The target is an L,D-TPase catalytic domain-containing protein from Pseudonocardia.

Target sequence (its residues carry no prefix): MLIAPVAQAAPGAAGAAQPAGGSTSLVEGTPCTVTAKACVDLTSRQAWLITDGKVDGGPVPMMPGAPDQPTPVGTFHVQWKDPHHVNTLNQSMPWSVFFADGGVAFHEGSLQRYSAGCVHLTDADAQHYYETLQVGDEVQVH

Starting antibody Fv (H: for heavy and L: for light, each numbered sequentially): VH: QVQLVQSGAEVKKPGASVKVSCKASGYTFTDYYINWVRQAPGQGLEWMGLIDAEDGNTNYAQKLQGRVTMTTDTSTSTAYMELRSLRSDDTAVYYCAREKFPYGLGYWGQGTLVTVSS VL: DIQMTQSPSSLSASVGDRVTITCKASQNIHNFLGWYQQKPGKAPKRLIYSASRLDSGVPSRFSGSGSGTEFTLTISNLQPEDFATYYCQQLFKLPKTFGQGTKLEIK

Predicted complex (target, then binder):
């Protein structure tokens, strides 16, 4: 009996993740490697900014996606930015830094409730991330 | 399996109202958004609006603002779209569709024909 | 509102052909674009999400490409069941506008 397993419609946070780098040193105090410019730890709900392999901002608190709409794990790169983004649910996403397919971004949002996959930060931290990260910068999510 | 089953066809006169229902099954109703889309005979698709099944928040197409109301009944997993002050150019097939934000409309109801004629 | 313009408005093709339908947005929508197929008398069916991602159960002869303002749906090895009207939809800003549609007729 052949079982048809093709129904993998998890269109949520299925960004185009790349494998982690090879034998690369970890950035002290984070789960991320030295090539990261931003680091997210979903378990501790913390994020860091990294410059030249060293933490230069963080840890800061963050809130990721719910278990049924998880923030994708892997290595990503900043795709585009918008300080005044409004999504198609008419929700404001201040200081958006998009890094994964499906509209997954760092932005200002609640730290008390799960997101739909984005990485919520406080207003000050979201602004700082927006001002620091550039298109092409590596984002690692663990 | 996800299903959206809509109420039957309706014939209305200009100035009347219509309320189309959309019964959802096969998933947790409050976890998704319901969009409404209409299609006039021989024409393309027109987005009308959406409702968050969890909190009832809505967003309507501006051209319909003031004439449309979208609601849900979570106890029956049913979405409703009411269009008031009907005109002949409101004749269309009305669809409900489930959205997994932000990926668009993955599951559609069968459509409800609403005919507005004098 | 973001306008979505499809071309061509209609085309005829033979079984086995490769056809291309384009969709242009009036402003940058990044990859927030879906493609839908609609057969006469039926509800639309999503084919592609996020500009290039194939929906579950959609044959691999369908593919989507593009980002920003210009997008393409390609159907390779056209089959009789591919006779339909095709719509793009932008999902970047409200209202979530559709293209006007492209009717594909099989010779």
């Amino acid at each position: 009996m052949l079982i048809a397993p093709v129904a993998q419609a998890a269109p949520g946070a299925a960004g185009a993740a790349q494998p982690a780098g090879g034998s690369t040193s970890l950035v002290e105090g984070t789960p991320c490697t030295v090539t990261a410019k931003a680091c997210v730890d979903l378990t501790s709900r913390q994020a860091w900014l990294i410059t030249d392999g060293k933490v230069d901002g963080g840890p800061v608190p963050m809130m990721p996606g719910a278990p049924d709409q998880p923030t994708p794990v892997g290595t990503f790169h900043v795709q585009w930015k918008d300080p005044h983004h409004v999504n198609t649910l008419n929700q404001s996403m201040p200081w958006s830094v998009f890094f994964a397919d499906g509209g997954v971004a760092f932005h200002e949002g609640s730290l008390q409730r799960y997101s739909a996959g984005c990485v919520h930060l406080t207003d000050a931290d979201a602004q700082h991330y927006y001002e620091t990260l550039q298109v092409g910068d590596e984002v690692q999510v663990h | 399996q996800v299903q959206l089953v809509q109420s039957g066809a309706e014939v209305k006169k200009p100035g009347a109202s219509v309320k189309v229902s959309c019964k959802a099954s096969g998933y947790t109703f409050t976890d998704y958004y319901i969009n409404w889309v209409r299609q006039a005979p021989g024409q393309g698709l027109e987005w009308m609006g959406l409702i968050d099944a969890e909190d009832g928040n809505t967003n309507y197409a501006q051209k319909l603002q003031g004439r449309v109301t979208m609601t849900t009944d979570t106890s029956t997993s049913t979405a409703y779209m009411e269009l008031r002050s009907l005109r002949s150019d409101d004749t269309a097939v009305y669809y409900c569709a489930r959205e997994k934000f932000p990926y668009g409309l993955g599951y559609w109801g069968q459509g409800t024909l609403v005919t507005v004629s004098s | 509102d973001i306008q979505m313009t499809q071309s061509p408005s209609s085309l005829s093709a033979s079984v086995g052909d490769r056809v291309t339908i384009t969709c242009k947005a009036s402003q940058n929508i990044h990859n927030f674009l879906g493609w839908y197929q609609q057969k006469p008398g039926k509800a639309p069916k999503r084919l592609i999400y996020s500009a290039s991602r194939l929906d579950s159960g959609v044959p691999s002869r369908f593919s989507g490409s593009g980002s920003g303002t210009e997008f393409t749906l390609t159907i390779s090895n056209l089959q009789p069941e591919d006779f339909a009207t095709y719509y793009c939809q932008q999902l970047f800003k409200l209202p979530k506008t559709f293209g006007q549609g492209t009717k594909l007729e099989i010779k």

All structures and binding outcomes here are computed predictions, and none has been checked by experiment.

## Round 1: L:F32N + L:L94Y

L:F32 in CDR-L1 rests against the target's W80 and G103, while L:L94 in CDR-L3 touches T88. With both replaced, predicted binding is far weaker than for the starting design, which remains the baseline. The variant has no reliable pose from which to read contacts. Losing an aromatic partner for W80 could be responsible, as could crowding near T88.

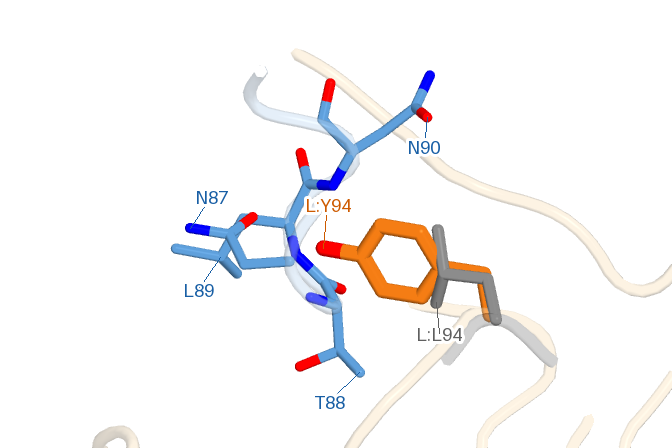
L:L94Y laid onto the earlier pose near N87, T88, L89 and N90, with the old side chain gray, the new one orange and target residues blue. Here and below, any dashes link polar atoms that lie close in one sampled model; the text goes by what most predictions agree on, which may be fewer bonds.

## Round 2: H:Y103T

This replacement puts a small, branched side chain in CDR-H3, where H:Y103 lies against G102. The modelled interaction gets weaker, so the tyrosine stays. Threonine makes no lasting contact with the target, and new contacts elsewhere, to Q91, F98 and G102, do not compensate. Glycine leaves its backbone exposed, and a flat ring probably covers it better.

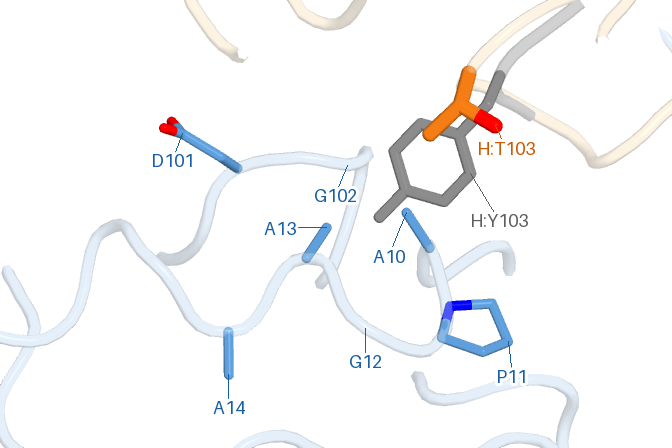
H:Y103T, with D101, G102 and the target stretch from A10 to A14.

## Round 3: L:S52R + L:L91D

L:S52 in CDR-L2 has no consistent partner, and L:L91 in CDR-L3 only grazes T88. Predicted binding becomes much stronger, and the pair enters the baseline.

L:R52 forms a salt bridge with D101, while L:D91 sits against T88 and hydrogen-bonds to it. As the pose shifts, L:F32 reaches F98, H:Y33 bonds to Q91 and L:S50 bonds to the G102 backbone. Those three contacts also appeared in round 2, so the new polar pairings are the likelier explanation, though their shares cannot be separated.

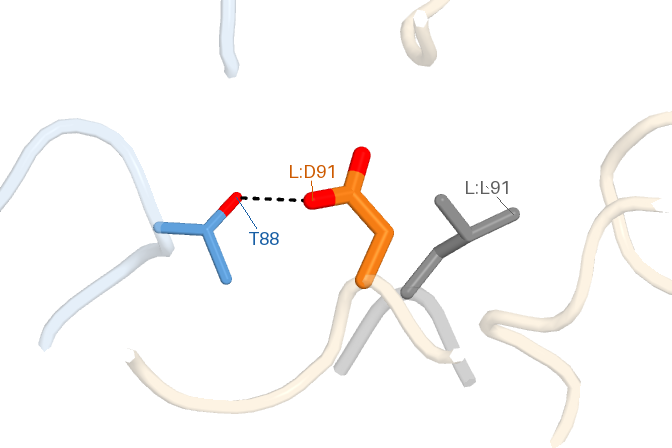
L:L91D beside the target's T88.

## Round 4: H:P102W + L:R52S

H:P102 in CDR-H3 touches G102, and L:R52 holds its salt bridge to D101. Replacing both makes the modelled interaction far weaker, and neither change is kept.

In a shifted pose, the tryptophan contacts G102, V104 and G117 and hydrogen-bonds to the A116 backbone, but the serine loses hold of D101. The missing salt bridge may outweigh the added surface, or the loop may need proline's rigidity.

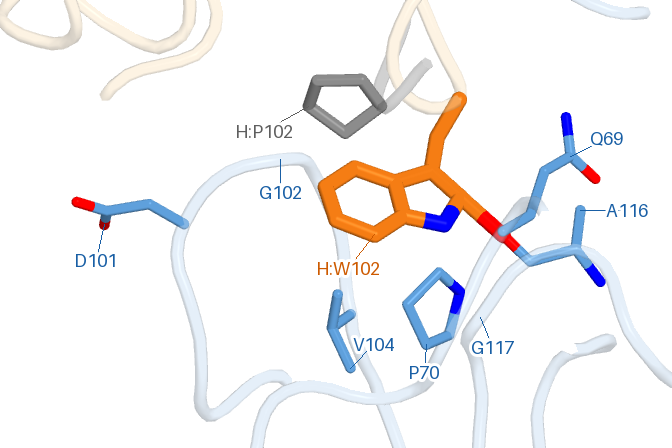
H:P102W among Q69, P70, G102, V104, A116 and G117.

## Round 5: L:K96P

L:K96 in CDR-L3 makes only glancing contact with T88. With proline there, predicted binding is essentially unchanged, and the baseline keeps its lysine. Proline has no steady target contact, which suggests that the lysine's touch contributes little.

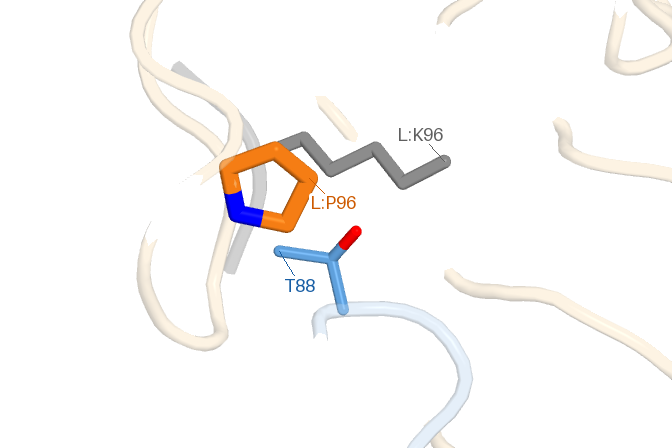
L:K96P next to the target's T88.

## Round 6: H:E99D

Here the acidic side chain at the base of CDR-H3, which just brushes L89, is shortened by one carbon. The modelled interaction weakens, and glutamate is retained.

Aspartate settles against L89, and the pose moves, adding backbone-mediated hydrogen bonds with L89, Q69 and T88. Meanwhile L:F32 loses F98, and L:R53 no longer lies snugly against D101. The rearrangement seems to cost the light chain more than it gains elsewhere.

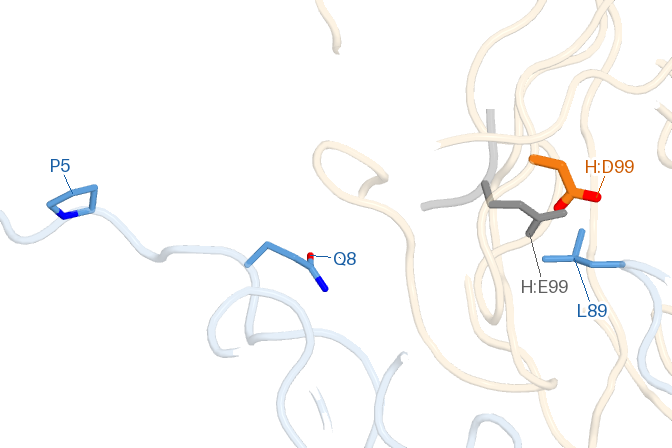
H:E99D with the target's P5, Q8 and L89.

## Round 7: H:F101Y

H:F101 in CDR-H3 leans on Q69 and P70, and this replacement adds a hydroxyl to its ring. Predicted binding comes out weaker, leaving the baseline as it is.

The tyrosine lies against N87 and L89 instead, with its backbone hydrogen-bonded to Q69. In the altered pose, L:R53 loses close packing with D101 and L:L94 loses N90. The hydroxyl may be hard to accommodate where phenylalanine sits.

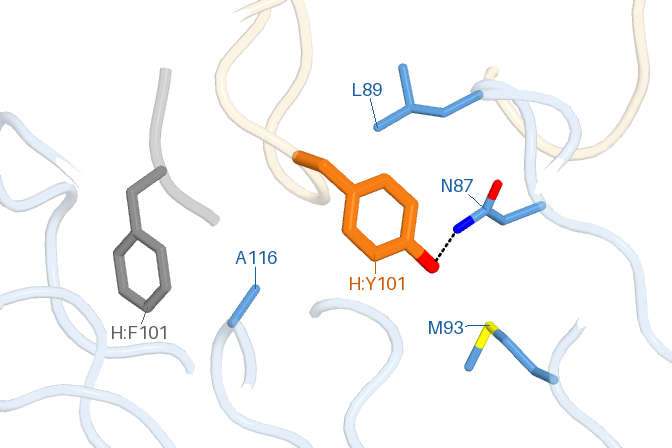
H:F101Y near N87, L89, M93 and A116, with the old binder laid onto the new pose.

## Round 8: H:E99P + L:N31S

H:E99 is only lightly in touch with L89, whereas L:N31 in CDR-L1 hydrogen-bonds to D101. This combination leaves predicted binding far weaker and is dropped. No dependable pose emerges. Proline might distort the base of CDR-H3, and serine might be too short to reach D101, but neither can be blamed alone.

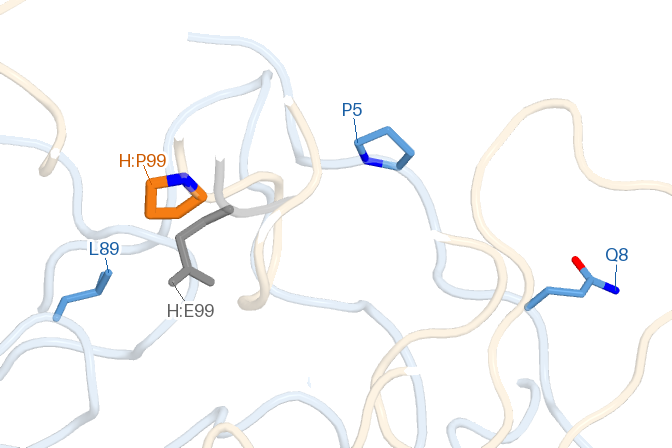
H:E99P in the neighborhood of P5, Q8 and L89.

## Round 9: L:F32S

In the baseline, L:F32 contacts W80, F98 and G103 together. Changing it to serine makes the modelled interaction much weaker, so the ring stays.

Serine scarcely reaches W80. The pose shifts, bringing H:Y103 to N87 and L89 while taking H:L50 away from L89. Because this is a single replacement, it points directly to L:F32, whose ring probably anchors the binder on the target's aromatic patch.

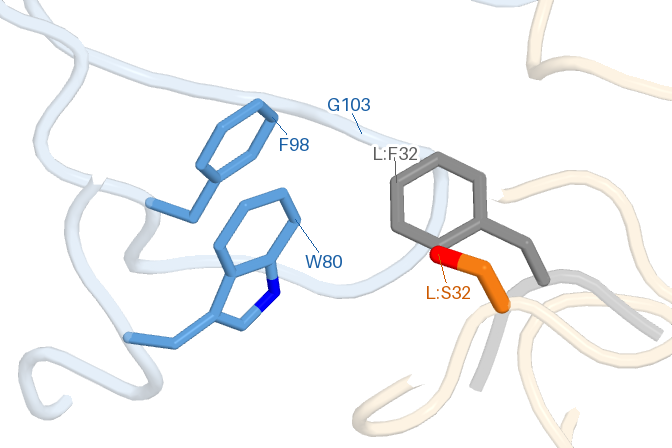
L:F32S facing W80, F98 and G103.

## Round 10: H:Y33F + L:R53N

H:Y33 in CDR-H1 touches L89 and hydrogen-bonds to Q91. L:R53 in CDR-L2 lies against D101 and forms a salt bridge with it. Predicted binding is stronger with the two replacements, and both are carried forward.

H:F33 contacts L89 and Q91 without the hydrogen bond, and L:N53 hydrogen-bonds to D101. With L:R52 already supplying a positive charge, a compact neutral donor may fit better than another arginine. Phenylalanine may also suit the greasy L89, and either change could account for the gain.

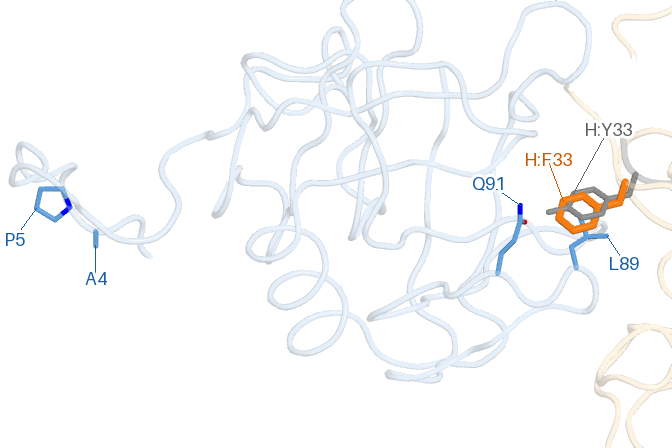
H:Y33F alongside A4, P5, L89 and Q91.

## Round 11: L:S50Y + L:F92Y

L:S50 in CDR-L2 nestles against D101 and hydrogen-bonds to the G102 backbone, while L:F92 in CDR-L3 meets W80 and H85. Putting tyrosine at both positions makes predicted binding far weaker, and the baseline stands.

The complex has no trustworthy pose. A bulky ring probably struggles to fit the serine's close approach to the target loop, although the added hydroxyl at L:92 could also matter.

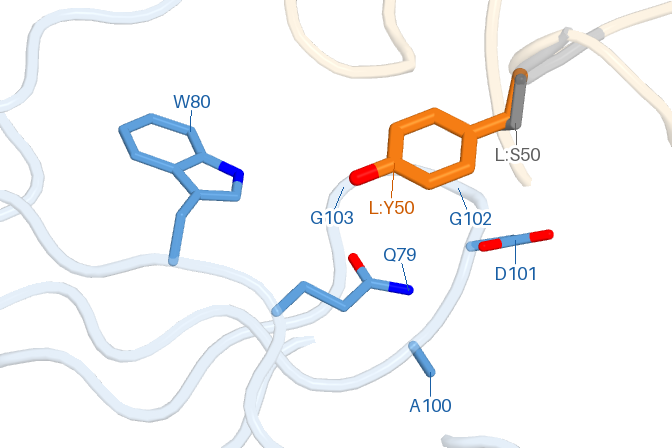
L:S50Y laid onto the earlier pose, near Q79, W80 and the stretch from A100 to G103.

## Round 12: H:Y103H

H:Y103, still lying against G102, is exchanged for histidine. The modelled interaction gets stronger, and the replacement joins the baseline.

Histidine touches the same glycine, so the contacts do not explain the improvement. Taken with the threonine in round 2, the result suggests that this position favors a flat ring, and that a smaller, more polar one fits best of those tried.

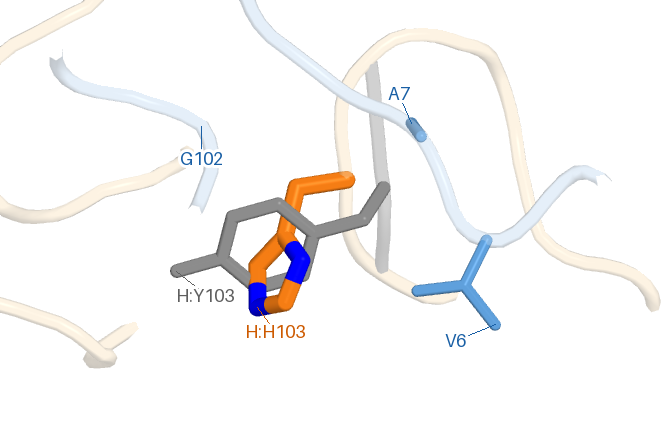
H:Y103H with V6, A7 and G102, the old binder laid onto the new pose.

## Round 13: L:K96P

The proline replacement returns on the updated baseline, where L:K96 now rests against T88. Predicted binding holds about level, and lysine is kept.

Proline makes no lasting target contact, and L:D91 also loses its hydrogen bond and packing with T88. These T88 contacts therefore look dispensable in this setting, a reason for caution in crediting them for round 3.

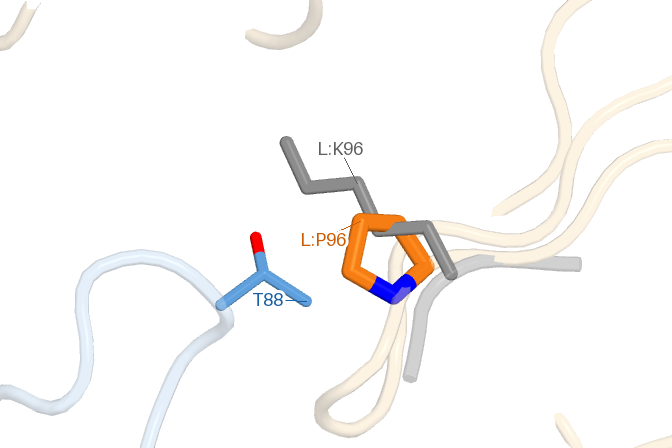
L:K96P shown with the target's T88.

## Round 14: H:E99D + L:N53R

H:E99 skims L89, and L:N53 hydrogen-bonds to D101. The variant's modelled interaction is weaker, so neither replacement is adopted.

Aspartate moves against L89, and arginine restores the salt bridge to D101. The pose shifts and H:K100 engages Q69, but H:F101 leaves Q69 and P70, and H:H103 leaves G102. Since H:E99D was unfavorable alone in round 6, the arginine need not be the cause.

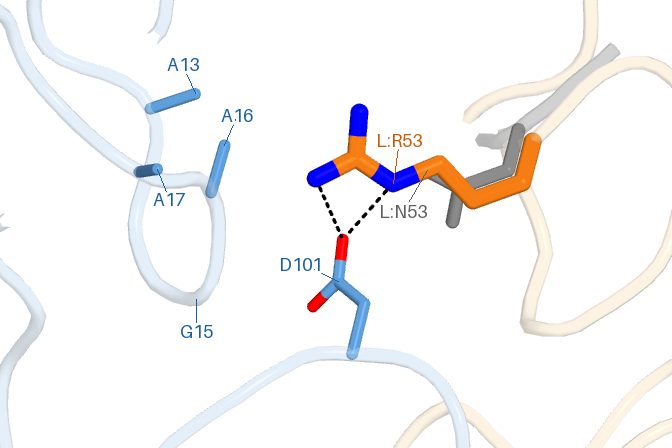
L:N53R near D101, with A13, G15, A16 and A17.

## Round 15: L:F32V

Valine keeps a hydrophobic side chain where L:F32 spans W80, F98 and G103. Predicted binding is far weaker, and phenylalanine remains.

Like serine, valine hardly touches W80. The pose shifts, and closer contact between L:N53 and D101 does not make up the loss. Hydrophobicity alone appears insufficient, and the site probably needs the reach and flat face of a ring.

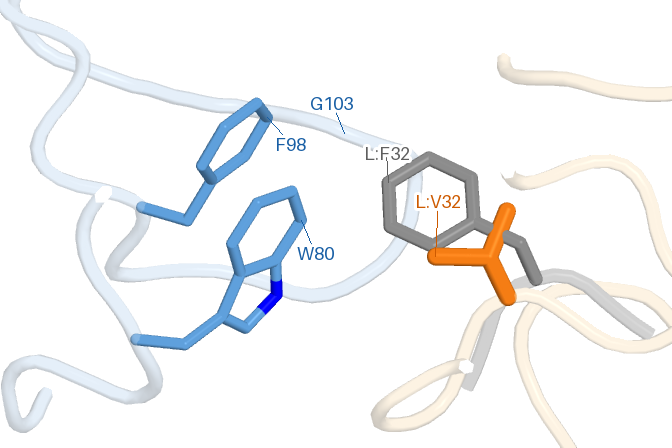
L:F32V opposite W80, F98 and G103.

## Round 16: H:P102Q + L:H30W

H:P102 now only brushes G102, while L:H30 in CDR-L1 sits against W80. Together the replacements give a weaker modelled interaction and are set aside.

Glutamine reaches N87, and tryptophan keeps the W80 contact without finding another partner. In the shifted pose, H:F101 trades P70 for A116. Both variants lacking H:P102 move the pose and lose ground, which hints that proline shapes the loop, but each carries a second change.

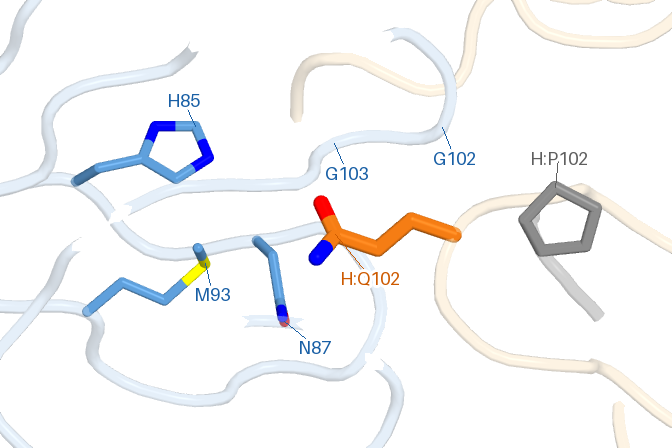
H:P102Q near H85, N87, M93, G102 and G103, with the old binder laid onto the new pose.

## Round 17: H:N59D

H:N59 in CDR-H2 has only a faint contact with N90. Aspartate leaves predicted binding about the same, and the baseline is unchanged. It does form a hydrogen bond with N90, but the gain may be offset by the cost of pulling water away from a charged group.

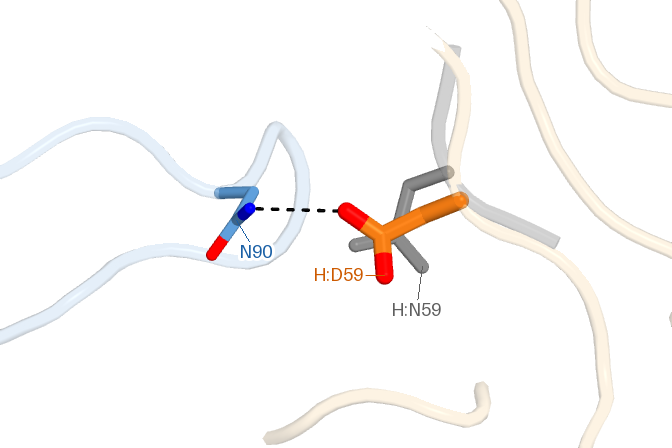
H:N59D beside the target's N90.

## The final design and what the target favors

The best design is the round 12 baseline, carrying H:Y33F + H:Y103H + L:S52R + L:R53N + L:L91D. Its predicted binding is far stronger than that of the start, and its interface is modelled with confidence.

Final sequence: VH: QVQLVQSGAEVKKPGASVKVSCKASGYTFTDYFINWVRQAPGQGLEWMGLIDAEDGNTNYAQKLQGRVTMTTDTSTSTAYMELRSLRSDDTAVYYCAREKFPHGLGYWGQGTLVTVSS VL: DIQMTQSPSSLSASVGDRVTITCKASQNIHNFLGWYQQKPGKAPKRLIYSARNLDSGVPSRFSGSGSGTEFTLTISNLQPEDFATYYCQQDFKLPKTFGQGTKLEIK

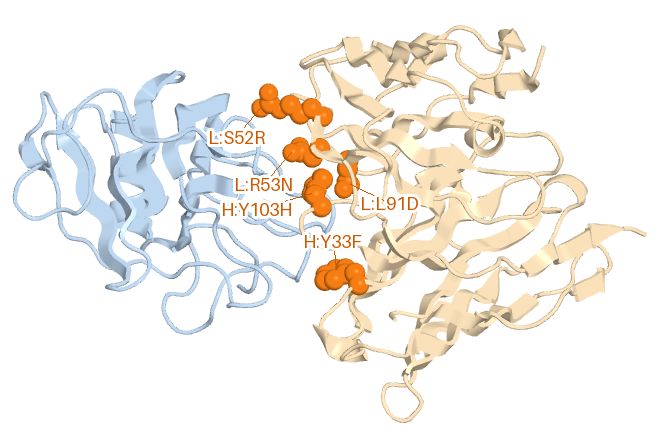
The whole final complex, with the target pale blue, the binder pale orange and side chains that differ from the start as orange spheres.

The predictions most clearly favor phenylalanine at L:32, covering W80, F98 and G103, with L:H30 and L:F92 also meeting W80. At the adjoining loop, they favor one arginine, L:R52, paired with D101 and supported by neutral hydrogen-bonding partners: L:N31 and L:N53 for D101, and a small L:S50 for the G102 backbone.

On the heavy chain, the favored arrangement places hydrophobic H:F33 and H:L50 against L89, phenylalanine at H:101 against Q69 and P70, and a compact histidine ring at H:103 over G102. L:D91, L:L94 and L:K96 surround T88, though the lysine appears replaceable.

The predictions argue against small side chains at L:32, threonine at H:103, tyrosine at H:101 and a shorter acid at H:99. With less certainty, because the changes came in pairs, they also discourage bulk at L:50 and the loss of L:R52 or H:P102. Extra contacts alone are a poor guide here, since several variants gain them while shifting the pose and weakening the modelled interaction.